The target is a glutaredoxin domain-containing protein from Bursaphelenchus, and the binder is a 71-residue miniprotein.

Target sequence: MGNVVNKDVDTPAVLKDVNDYPVVMYTRPSCGYCKLAKEILLEENVLYREKDLNLHKTMHPEDGMKYINGLIYHTRVTTVPQIFICGEFIGGFTELKKLREEGKLWSTIAKCKDQYDRKPVVDVP

Starting binder, the first template: GSEDAYFTENMVAQYDKVETLAGVLDLASDISNELSEEEYAEFEAQLRAATSLRELKRVIAKQMLKIRRAR

The two are predicted to dock like this:
């Protein structure tokens, strides 16, 4: 994206969120390829944190747009789903499907699983 | 043809109200539900290659025209 009209972006908030859990998926309501991506993760028994962009915007009317623009600014992708594994953007449905077909999904998650497994059991904040 | 170009530019003009990447994401997501896996992958590639908000809107408008023609 060359000259993006919207310069107010909150990419730091996005980076915090995607590093807070091994698998994070950004979605919208009524997103068919989001549903298919979720089915892949379910079939592979992969836990993930869903971030619904419409809900986020509704719950954060002042700053929600900056968050979403920050996500897109970071990933350069304007579609959903957007999937992060161990804080790294891997793509959307097409890339997740390819990762699964190549047998690399769990090896990718394993890059951070050891650090996650060392965390004490935590209560919701 | 020229009818296609007129449709495309008229749609881009209507998308002028969309001034943000987040708004573009909303438009692209709605269209993606109409696409096969192959069409979706191509659409994503075209969106990723765009270098401006106007180019993003043009990619979306062209995809909408393809959908209308298939019906």
């Amino acid at each position: 994206m060359g000259n993006v009209v919207n310069k107010d972006v909150d990419t730091p908030a996005v980076l915090k969120d995607v590093n807070d859990y091994p698998v994070v998926m950004y979605t919208r309501p009524s997103c068919g390829y989001c549903k298919l991506a979720k089915e892949i993760l379910l079939e592979e028994n992969v836990l993930y944190r869903e971030k619904d962009l419409n809900l986020h915007k509704t719950m954060h009317p002042e700053d929600g747009m900056k968050y979403i623009n920050g996500l897109i600014y970071h990933t350069r992708v304007t579609t959903v789903p957007q999937i992060f594994i161990c804080g790294e953007f891997i793509g959307g449905f097409t890339e997740l499907k390819k990762l699964r077909e190549e047998g690399k999904l769990w090896s990718t998650i394993a890059k951070c699983k050891d650090q996650y497994d060392r965390k004490p059991v935590v209560d919701v904040p | 043809g020229s009818e296609d170009a007129y449709f495309t530019e008229n749609m881009v003009a209507q998308y002028d109200k969309v001034e943000t990447l987040a708004g573009v994401l909303d438009l692209a997501s709605d269209i993606s539900n109409e696409l096969s896996e192959e069409e979706y992958a191509e659409f994503e590639a075209q969106l990723r290659a765009a270098t401006s908000l106007r180019e993003l809107k043009r990619v979306i408008a062209k995809q909408m025209l393809k959908i209308r023609r298939a019906r």

Nothing here has been tested at the bench: the structures and the effects on binding are all computed by a model.

## L25F, S36P and E44D

Would the L25F, S36P, E44D variant hurt the binder's grip on the target?

Result: Yes, it is predicted to weaken binding by a large margin, so the template stays as it is. In the template, binder L25 on helix 2 nestles among target R28, L53, I72, T78 and V80. S36, in the loop after it, gives Y33 a backbone hydrogen bond, and E44 on helix 3 hydrogen-bonds to T79. The model finds no clear placement for the new side chains. A bulkier ring at 25 may not fit a pocket filled by leucine, but the three substitutions can't be separated.

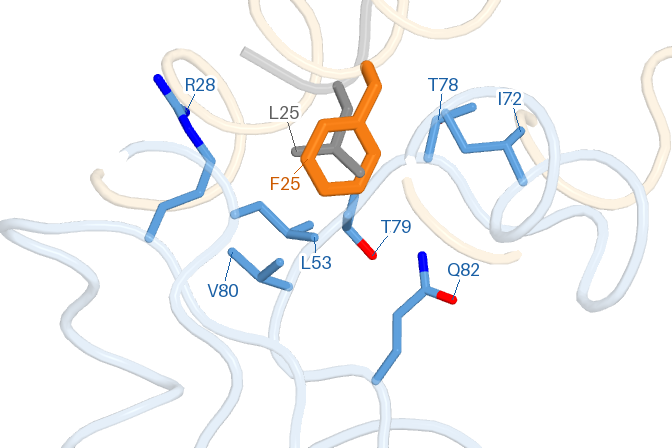
L25F in close-up, with the old side chain in gray, the new one in orange and target residues including L53, I72 and V80 in blue. Throughout, dashed lines are the polar contacts of just the one model drawn; a bond that most other predictions lack is treated as absent in the text.

## V18E, Y40Q and R48E

When you have a moment, I would like to know how the V18E, Y40Q, R48E variant compares with the template in its affinity for the target.

Result: It is predicted to fall far short, and the template is kept. Binder Y40, on helix 3, lies against target Y33 and hydrogen-bonds to the backbone of V80. V18 has no steady contact, and R48 only grazes R76 and V77. The variant's own contacts are unresolved. Glutamine has no aromatic ring to set against Y33, which probably matters, though the blame can't be pinned on one residue.

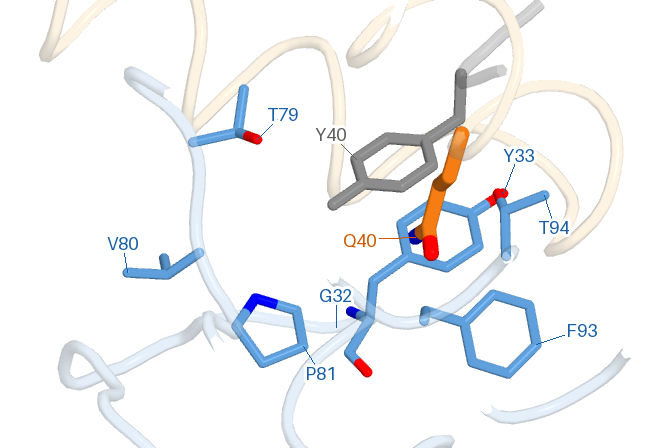
Y40Q laid onto the earlier design's pose, near target Y33, T79 and V80.

## R48Y and L56T

Choose one label for R48Y with L56T: beneficial, detrimental, or neutral.

Result: Detrimental, by the model's prediction, and the template doesn't change. Binder R48 sits at the edge of the interface on helix 3, lightly touching target R76 and V77, while L56 on helix 4 rests on M1. No reliable contacts emerge for Y48 or T56. One plausible cause is that threonine, smaller and more polar than leucine, offers M1 less greasy surface. The pair was only tried together, so that remains a guess.

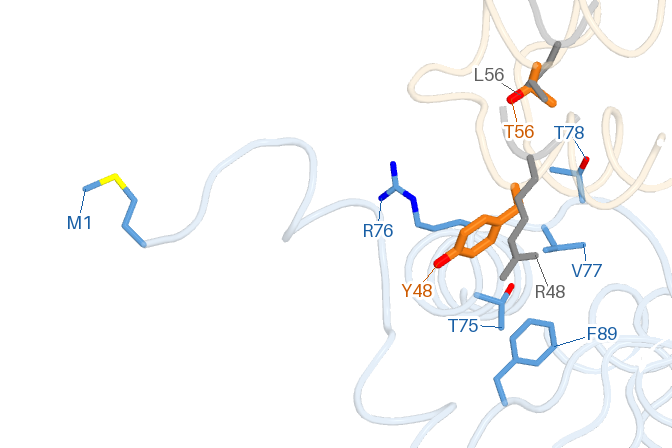
R48Y and L56T, with target M1, R76, V77 and T78 among the residues drawn.

## L25Q and T51N

Does L25Q with T51N make this binder a weaker binder of the target?

Result: Yes, weaker, according to the prediction, and the template carries on unaltered. L25 is back in question, in its mostly greasy pocket of target L53, I72 and V80, with R28 and T78 alongside. T51, in a binder loop, merely brushes M1. The new contacts can't be read with confidence. Glutamine is close to leucine in size but polar, so burying it among these residues likely carries a cost; what T51N adds is unknown.

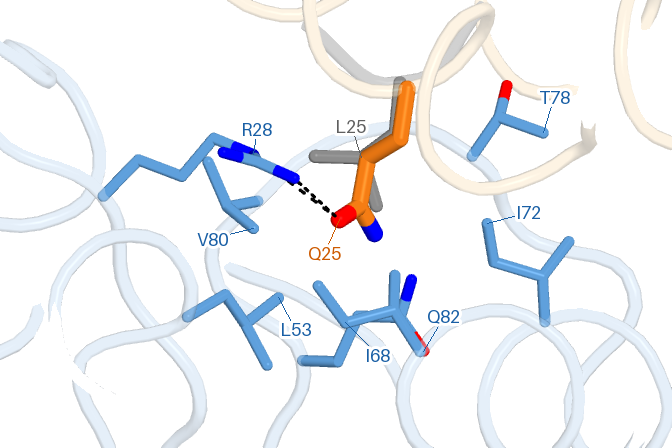
L25Q beside target R28, L53, I72, T78 and V80.

## L21K, A22I and L35F

Could L21K, A22I and L35F together cost the binder some of its grip on the target?

Result: Yes, the predicted grip loosens greatly, so the template stands. Binder L21 packs against target M1, V4 and I72. Its helix 2 neighbour A22 touches M65 and I68 and makes a backbone hydrogen bond to N69, and L35 in the following loop makes one to Y33. The variant's contacts are unclear. A charged lysine is a poor match for the nonpolar cluster around L21, which may be part of the story, but all three positions changed at once.

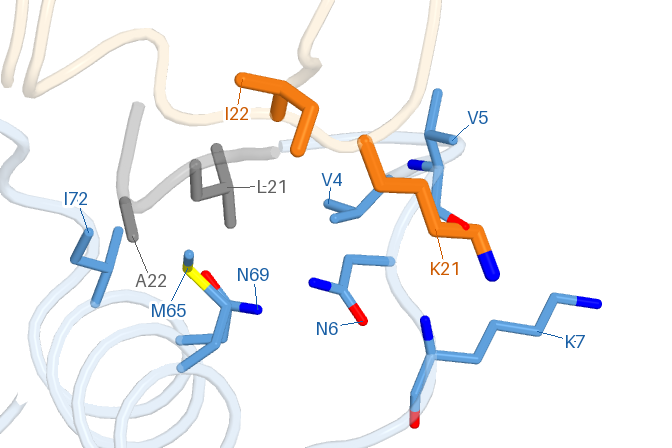
L21K and A22I laid onto the earlier design's pose, near target V4, M65, N69 and I72.

## S29N and Y40F

Would the S29N, Y40F variant hurt the binder's grip on the target?

Result: No, it is predicted to improve it, and by a lot. This variant becomes the new template. On helix 2, S29 touches only target R28; N29 reaches R28, C31 and V80 and hydrogen-bonds to the backbone of S30. On helix 3, F40 gives up the tyrosine's hydrogen bond to V80 but keeps its place against Y33 and adds T79. The longer asparagine side chain probably explains the extra contacts at 29. How the gain divides between the two substitutions is unknown.

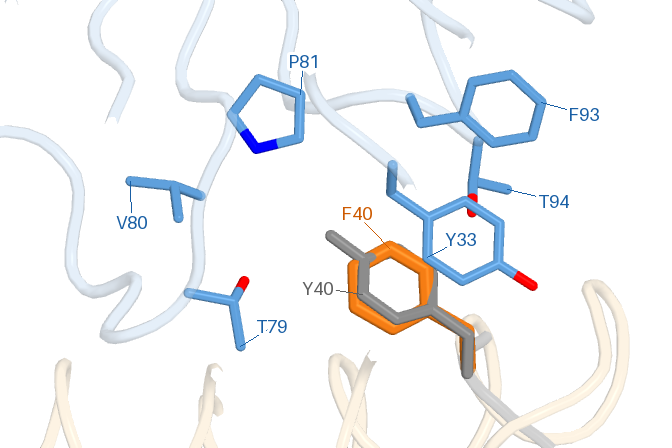
Y40F against target Y33, T79 and V80.

## L21I, R48W and L56I

When you have a moment, I would like to know how the L21I, R48W, L56I variant compares with the new template in its affinity for the target.

Result: The prediction puts it far behind, and the template holds. Here binder L21 packs on target V4, V5 and I72, R48 on V77, and L56 on T78. None of the replacements settles into a trustworthy position. Isoleucine is as greasy as leucine but shaped differently, and tryptophan is much bulkier than arginine, so poor fit is a reasonable suspicion. Which of the three does the damage can't be told.

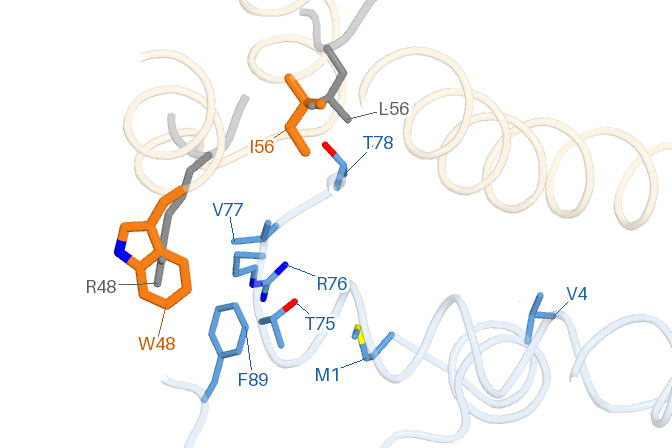
R48W and L56I, with target M1, V4, V77 and T78 among the residues drawn.

## R48D and T51E

Choose one label for R48D with T51E: beneficial, detrimental, or neutral.

Result: Beneficial, as predicted, and the variant takes over as the template. Binder D48 still only skims target R76 and V77, with less packing on V77 than the arginine had. E51 now shares a hydrogen bond with M1, backbone to backbone, where T51 had only loose contact with M1, N3 and V4. Swapping a positive charge for a negative one near R76 plausibly helps, by removing a repulsion, though E51 may deserve some or all of the credit.

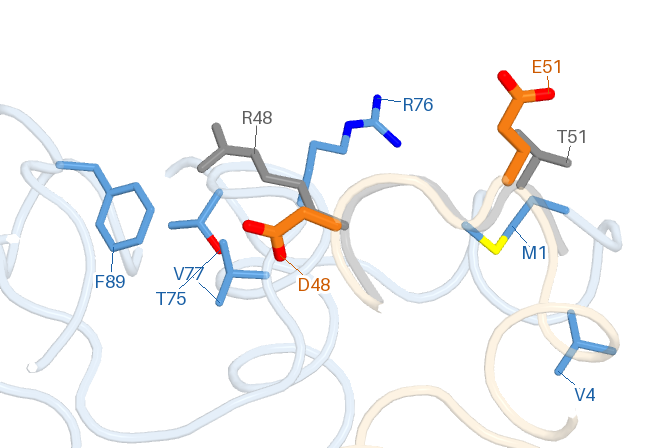
R48D and T51E near target M1, V4, R76 and V77.

## L25Y, N33T and E37F

Does the L25Y, N33T, E37F variant make this binder a weaker binder of the target?

Result: Yes, much weaker in the model's estimate, and the template is retained. Three working residues change. L25 packs on target L53, I72, T78 and V80; N33, also on helix 2, hydrogen-bonds to the backbone of S30 and G32; E37 on helix 3 touches Y33 and F93 and forms a salt bridge with K97. The new contacts are not resolved. Phenylalanine has no charge to offer K97, so that salt bridge, at least, can't survive.

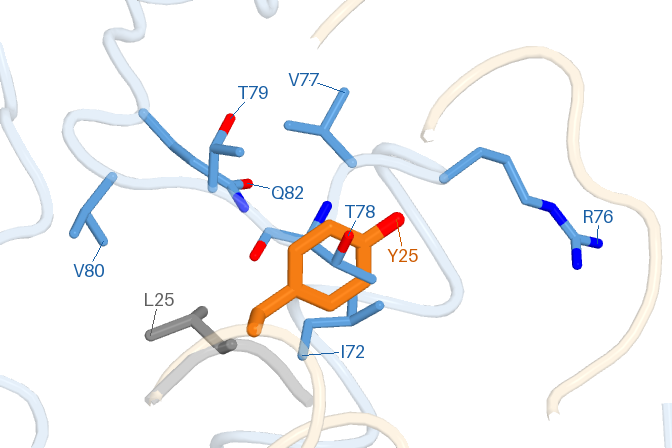
L25Y laid onto the earlier design's pose, near target I72, T78 and V80.

## L21T and L25V

Could L21T with L25V cost the binder some of its grip on the target?

Result: Yes, the grip is expected to loosen severely, so the template is unchanged. Both leucines are on helix 2 and both meet target I72, with L25 also reaching L53, T78 and V80. The model can't place the replacements firmly. Each is smaller than leucine, and threonine is more polar as well, so lost greasy contact is the likely explanation. The two were not tried singly here.

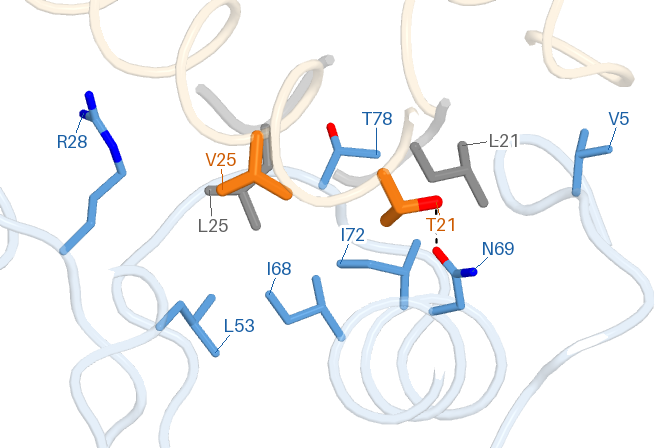
L21T and L25V, with target L53, I72 and T78 among the residues drawn.

## V24L and E51Q

Would the V24L, E51Q variant hurt the binder's grip on the target?

Result: Yes, it is predicted to weaken binding, and the template remains in place. Binder V24, on helix 2, packs on target T78, while the larger L24 makes only slight contact with it. In the loop, E51's backbone hydrogen bond with M1 disappears, and Q51 has no steady partner. Extra bulk at 24 may simply not fit well against T78. Both positions lose something, so the drop can't be assigned to either.

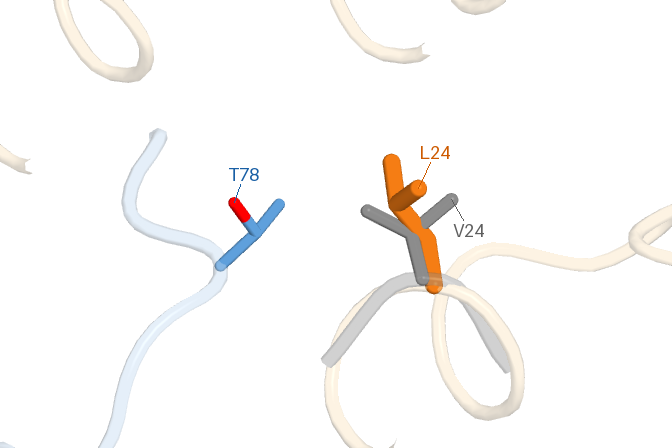
V24L beside target T78.

## N29S and D48R

When you have a moment, I would like to know how the N29S, D48R variant compares with the template in its affinity for the target.

Result: It falls a long way short in the prediction, and the template stays put. S29 keeps target R28 but loses C31, V80 and the hydrogen bond to the S30 backbone. R48 packs on R76, which puts two positive charges side by side, an unfavorable pairing. Elsewhere the binder gains a backbone hydrogen bond from A22 to N69 and a salt bridge from D30 to R28, evidently not enough to compensate. The two substitutions share the blame.

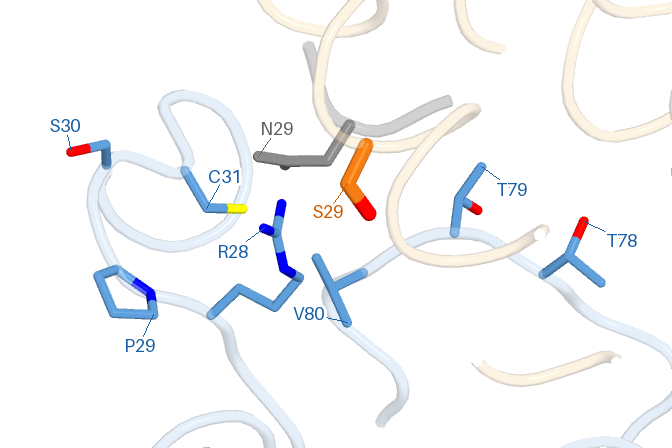
N29S near target R28, S30, C31 and V80.

## G23D, I60L and L65A

Choose one label for G23D, I60L and L65A together: beneficial, detrimental, or neutral.

Result: Beneficial, the model predicts, and this variant becomes the template. Position 23 is on helix 2, and 60 and 65 are on helix 4. None of them has a steady target contact before or after the change, so the contacts don't explain the gain. An effect on the binder's own fold is possible, but nothing here shows it, and the three substitutions are not separated.

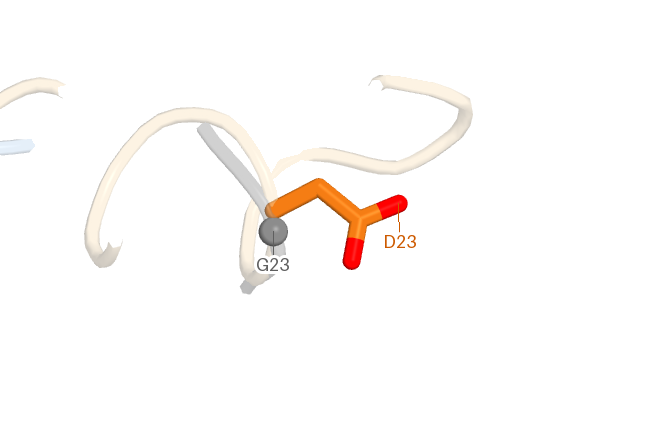
G23D on the binder, with no target residue close enough to be drawn.

## E44Q, L47M and L56K

Does the E44Q, L47M, L56K variant make this binder a weaker binder of the target?

Result: No, predicted binding is essentially unchanged, and the template is kept. Binder E44 hydrogen-bonds to target T94 but has the like charge of E95 nearby; Q44 hydrogen-bonds to E95 instead. M47 grazes T78 much as L47 did, without T79, and K56 still packs on T78. L21 picks up T78 while F40 loses T79. Neutral glutamine should ease the repulsion from E95, but the small gains and losses appear to balance.

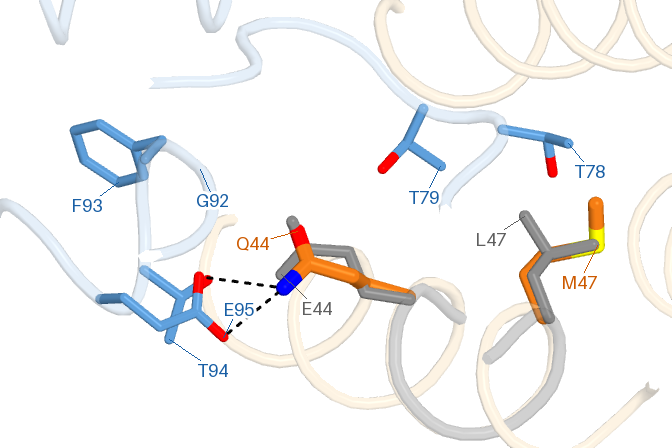
E44Q and L47M, with target T78, T79, T94 and E95 among the residues drawn.

## N29S and F40Y

Could N29S with F40Y cost the binder some of its grip on the target?

Result: Yes, the grip is predicted to loosen, and the template goes forward as before. This returns both positions to their starting residues. S29 hydrogen-bonds to and packs on target R28, but C31, V80 and the S30 backbone are lost. Y40 stays on Y33 and regains its hydrogen bond to the V80 backbone while giving up T79. D26 and D30 both gain contact with R28. The reach of N29 seems worth more than these gains, though only the pair has been judged.

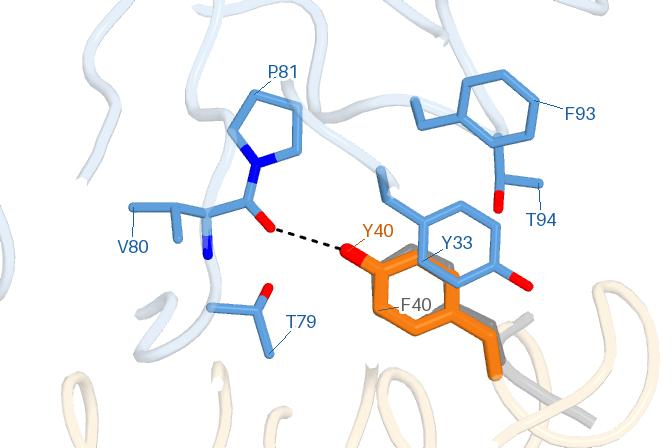
F40Y near target Y33, T79 and V80.

## F40W and L47A

Would the F40W, L47A variant hurt the binder's grip on the target?

Result: Yes, the model expects much weaker binding, so the template doesn't move. Binder F40 packs on target Y33 and T79, and L47, further along helix 3, lightly touches T78 and T79. Neither new side chain has a dependable placement. Tryptophan is aromatic like phenylalanine but larger, and may be too big for this spot. L47A removes bulk at the same time, so its share is unknown.

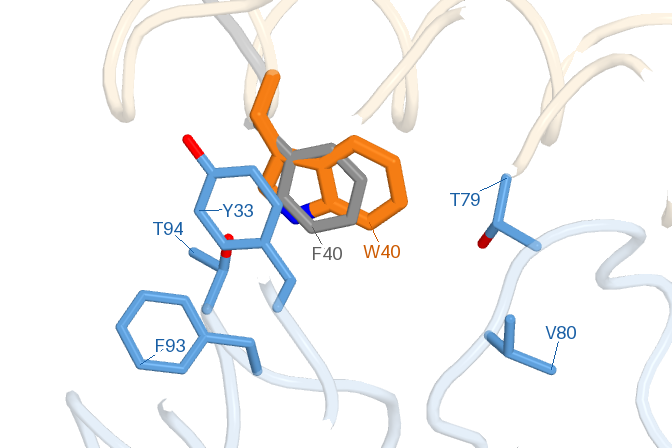
F40W near target Y33, T79, V80 and F93.

## L21V and L56K

When you have a moment, I would like to know how the L21V, L56K variant compares with the template in its affinity for the target.

Result: It is predicted to match the template closely, and the template is not replaced. V21 keeps target I72 and trades M1 for Y73. K56 packs on T78, just as L56 does, and F40 loses its contact with T79. Valine is smaller than leucine but still greasy, which may be why position 21 tolerates it.

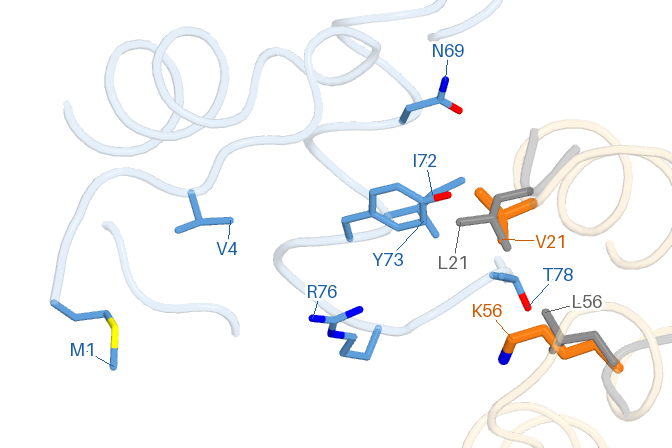
L21V and L56K near target M1, I72, Y73 and T78.

## A22L and E37R

Choose one label for A22L with E37R: beneficial, detrimental, or neutral.

Result: Detrimental, and strongly so in the prediction; the template survives. L22 actually touches more of the target than A22 does, adding K57 and I68 to M65. R37 still lies against Y33 and F93, but its backbone hydrogen bond to Y33 is gone, and so is the salt bridge with K97. Two positive charges now face each other there, a likely penalty, although A22L can't be cleared.

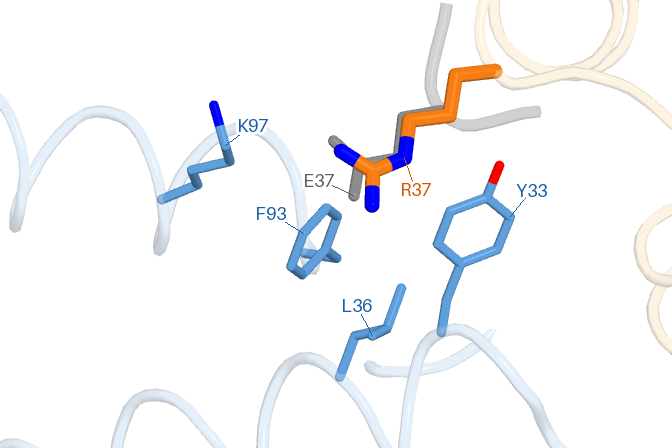
E37R near target Y33, F93 and K97.

## What this target wants from a binder

The best design overall is the template that enters the last variant. It carries G23D, S29N, Y40F, R48D, T51E, I60L and L65A relative to the start, and is predicted to bind far more strongly.

Final binder: GSEDAYFTENMVAQYDKVETLADVLDLANDISNELSEEEFAEFEAQLDAAESLRELKRVLAKQMAKIRRAR

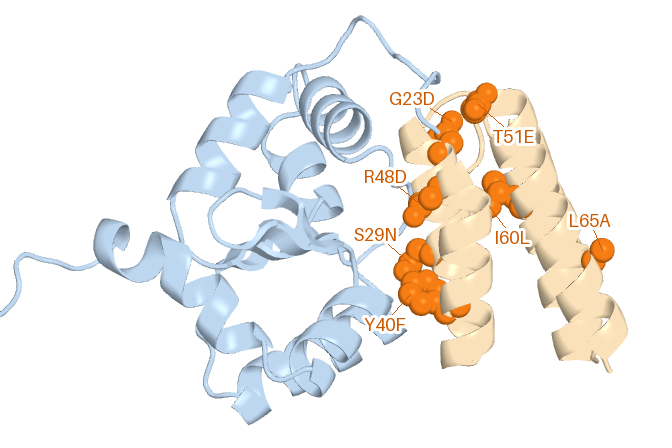
The whole final complex, with the target in pale blue, the binder in pale orange and the side chains that differ from the start as orange spheres.

The predictions favor a greasy strip on helix 2. Position 25 should stay leucine: phenylalanine, tyrosine, glutamine and valine all came in losing combinations. Position 21 wants a nonpolar side chain, and valine seems acceptable; lysine and threonine appeared only in losers, but so did isoleucine. Small residues at 22 and 24 look safest, since the larger ones tried there coincided with losses.

Around that strip, asparagine at 29 looks valuable for its reach to R28, C31, V80 and the S30 backbone. N33 adds hydrogen bonds to the S30 and G32 backbone. Phenylalanine suits position 40, against Y33 and T79, though its benefit was never separated from that of N29. Glutamate at 37 pairs with K97, and neither a neutral nor a positive replacement did well.

Charge deserves care near R76: aspartate at 48 is favored over arginine, but glutamate there came in a losing set, so negative charge alone is no guarantee. Position 56 is more forgiving, with lysine tolerated twice. The gain that came with 23, 60 and 65 is a reminder that not every predicted improvement can be read from the contacts.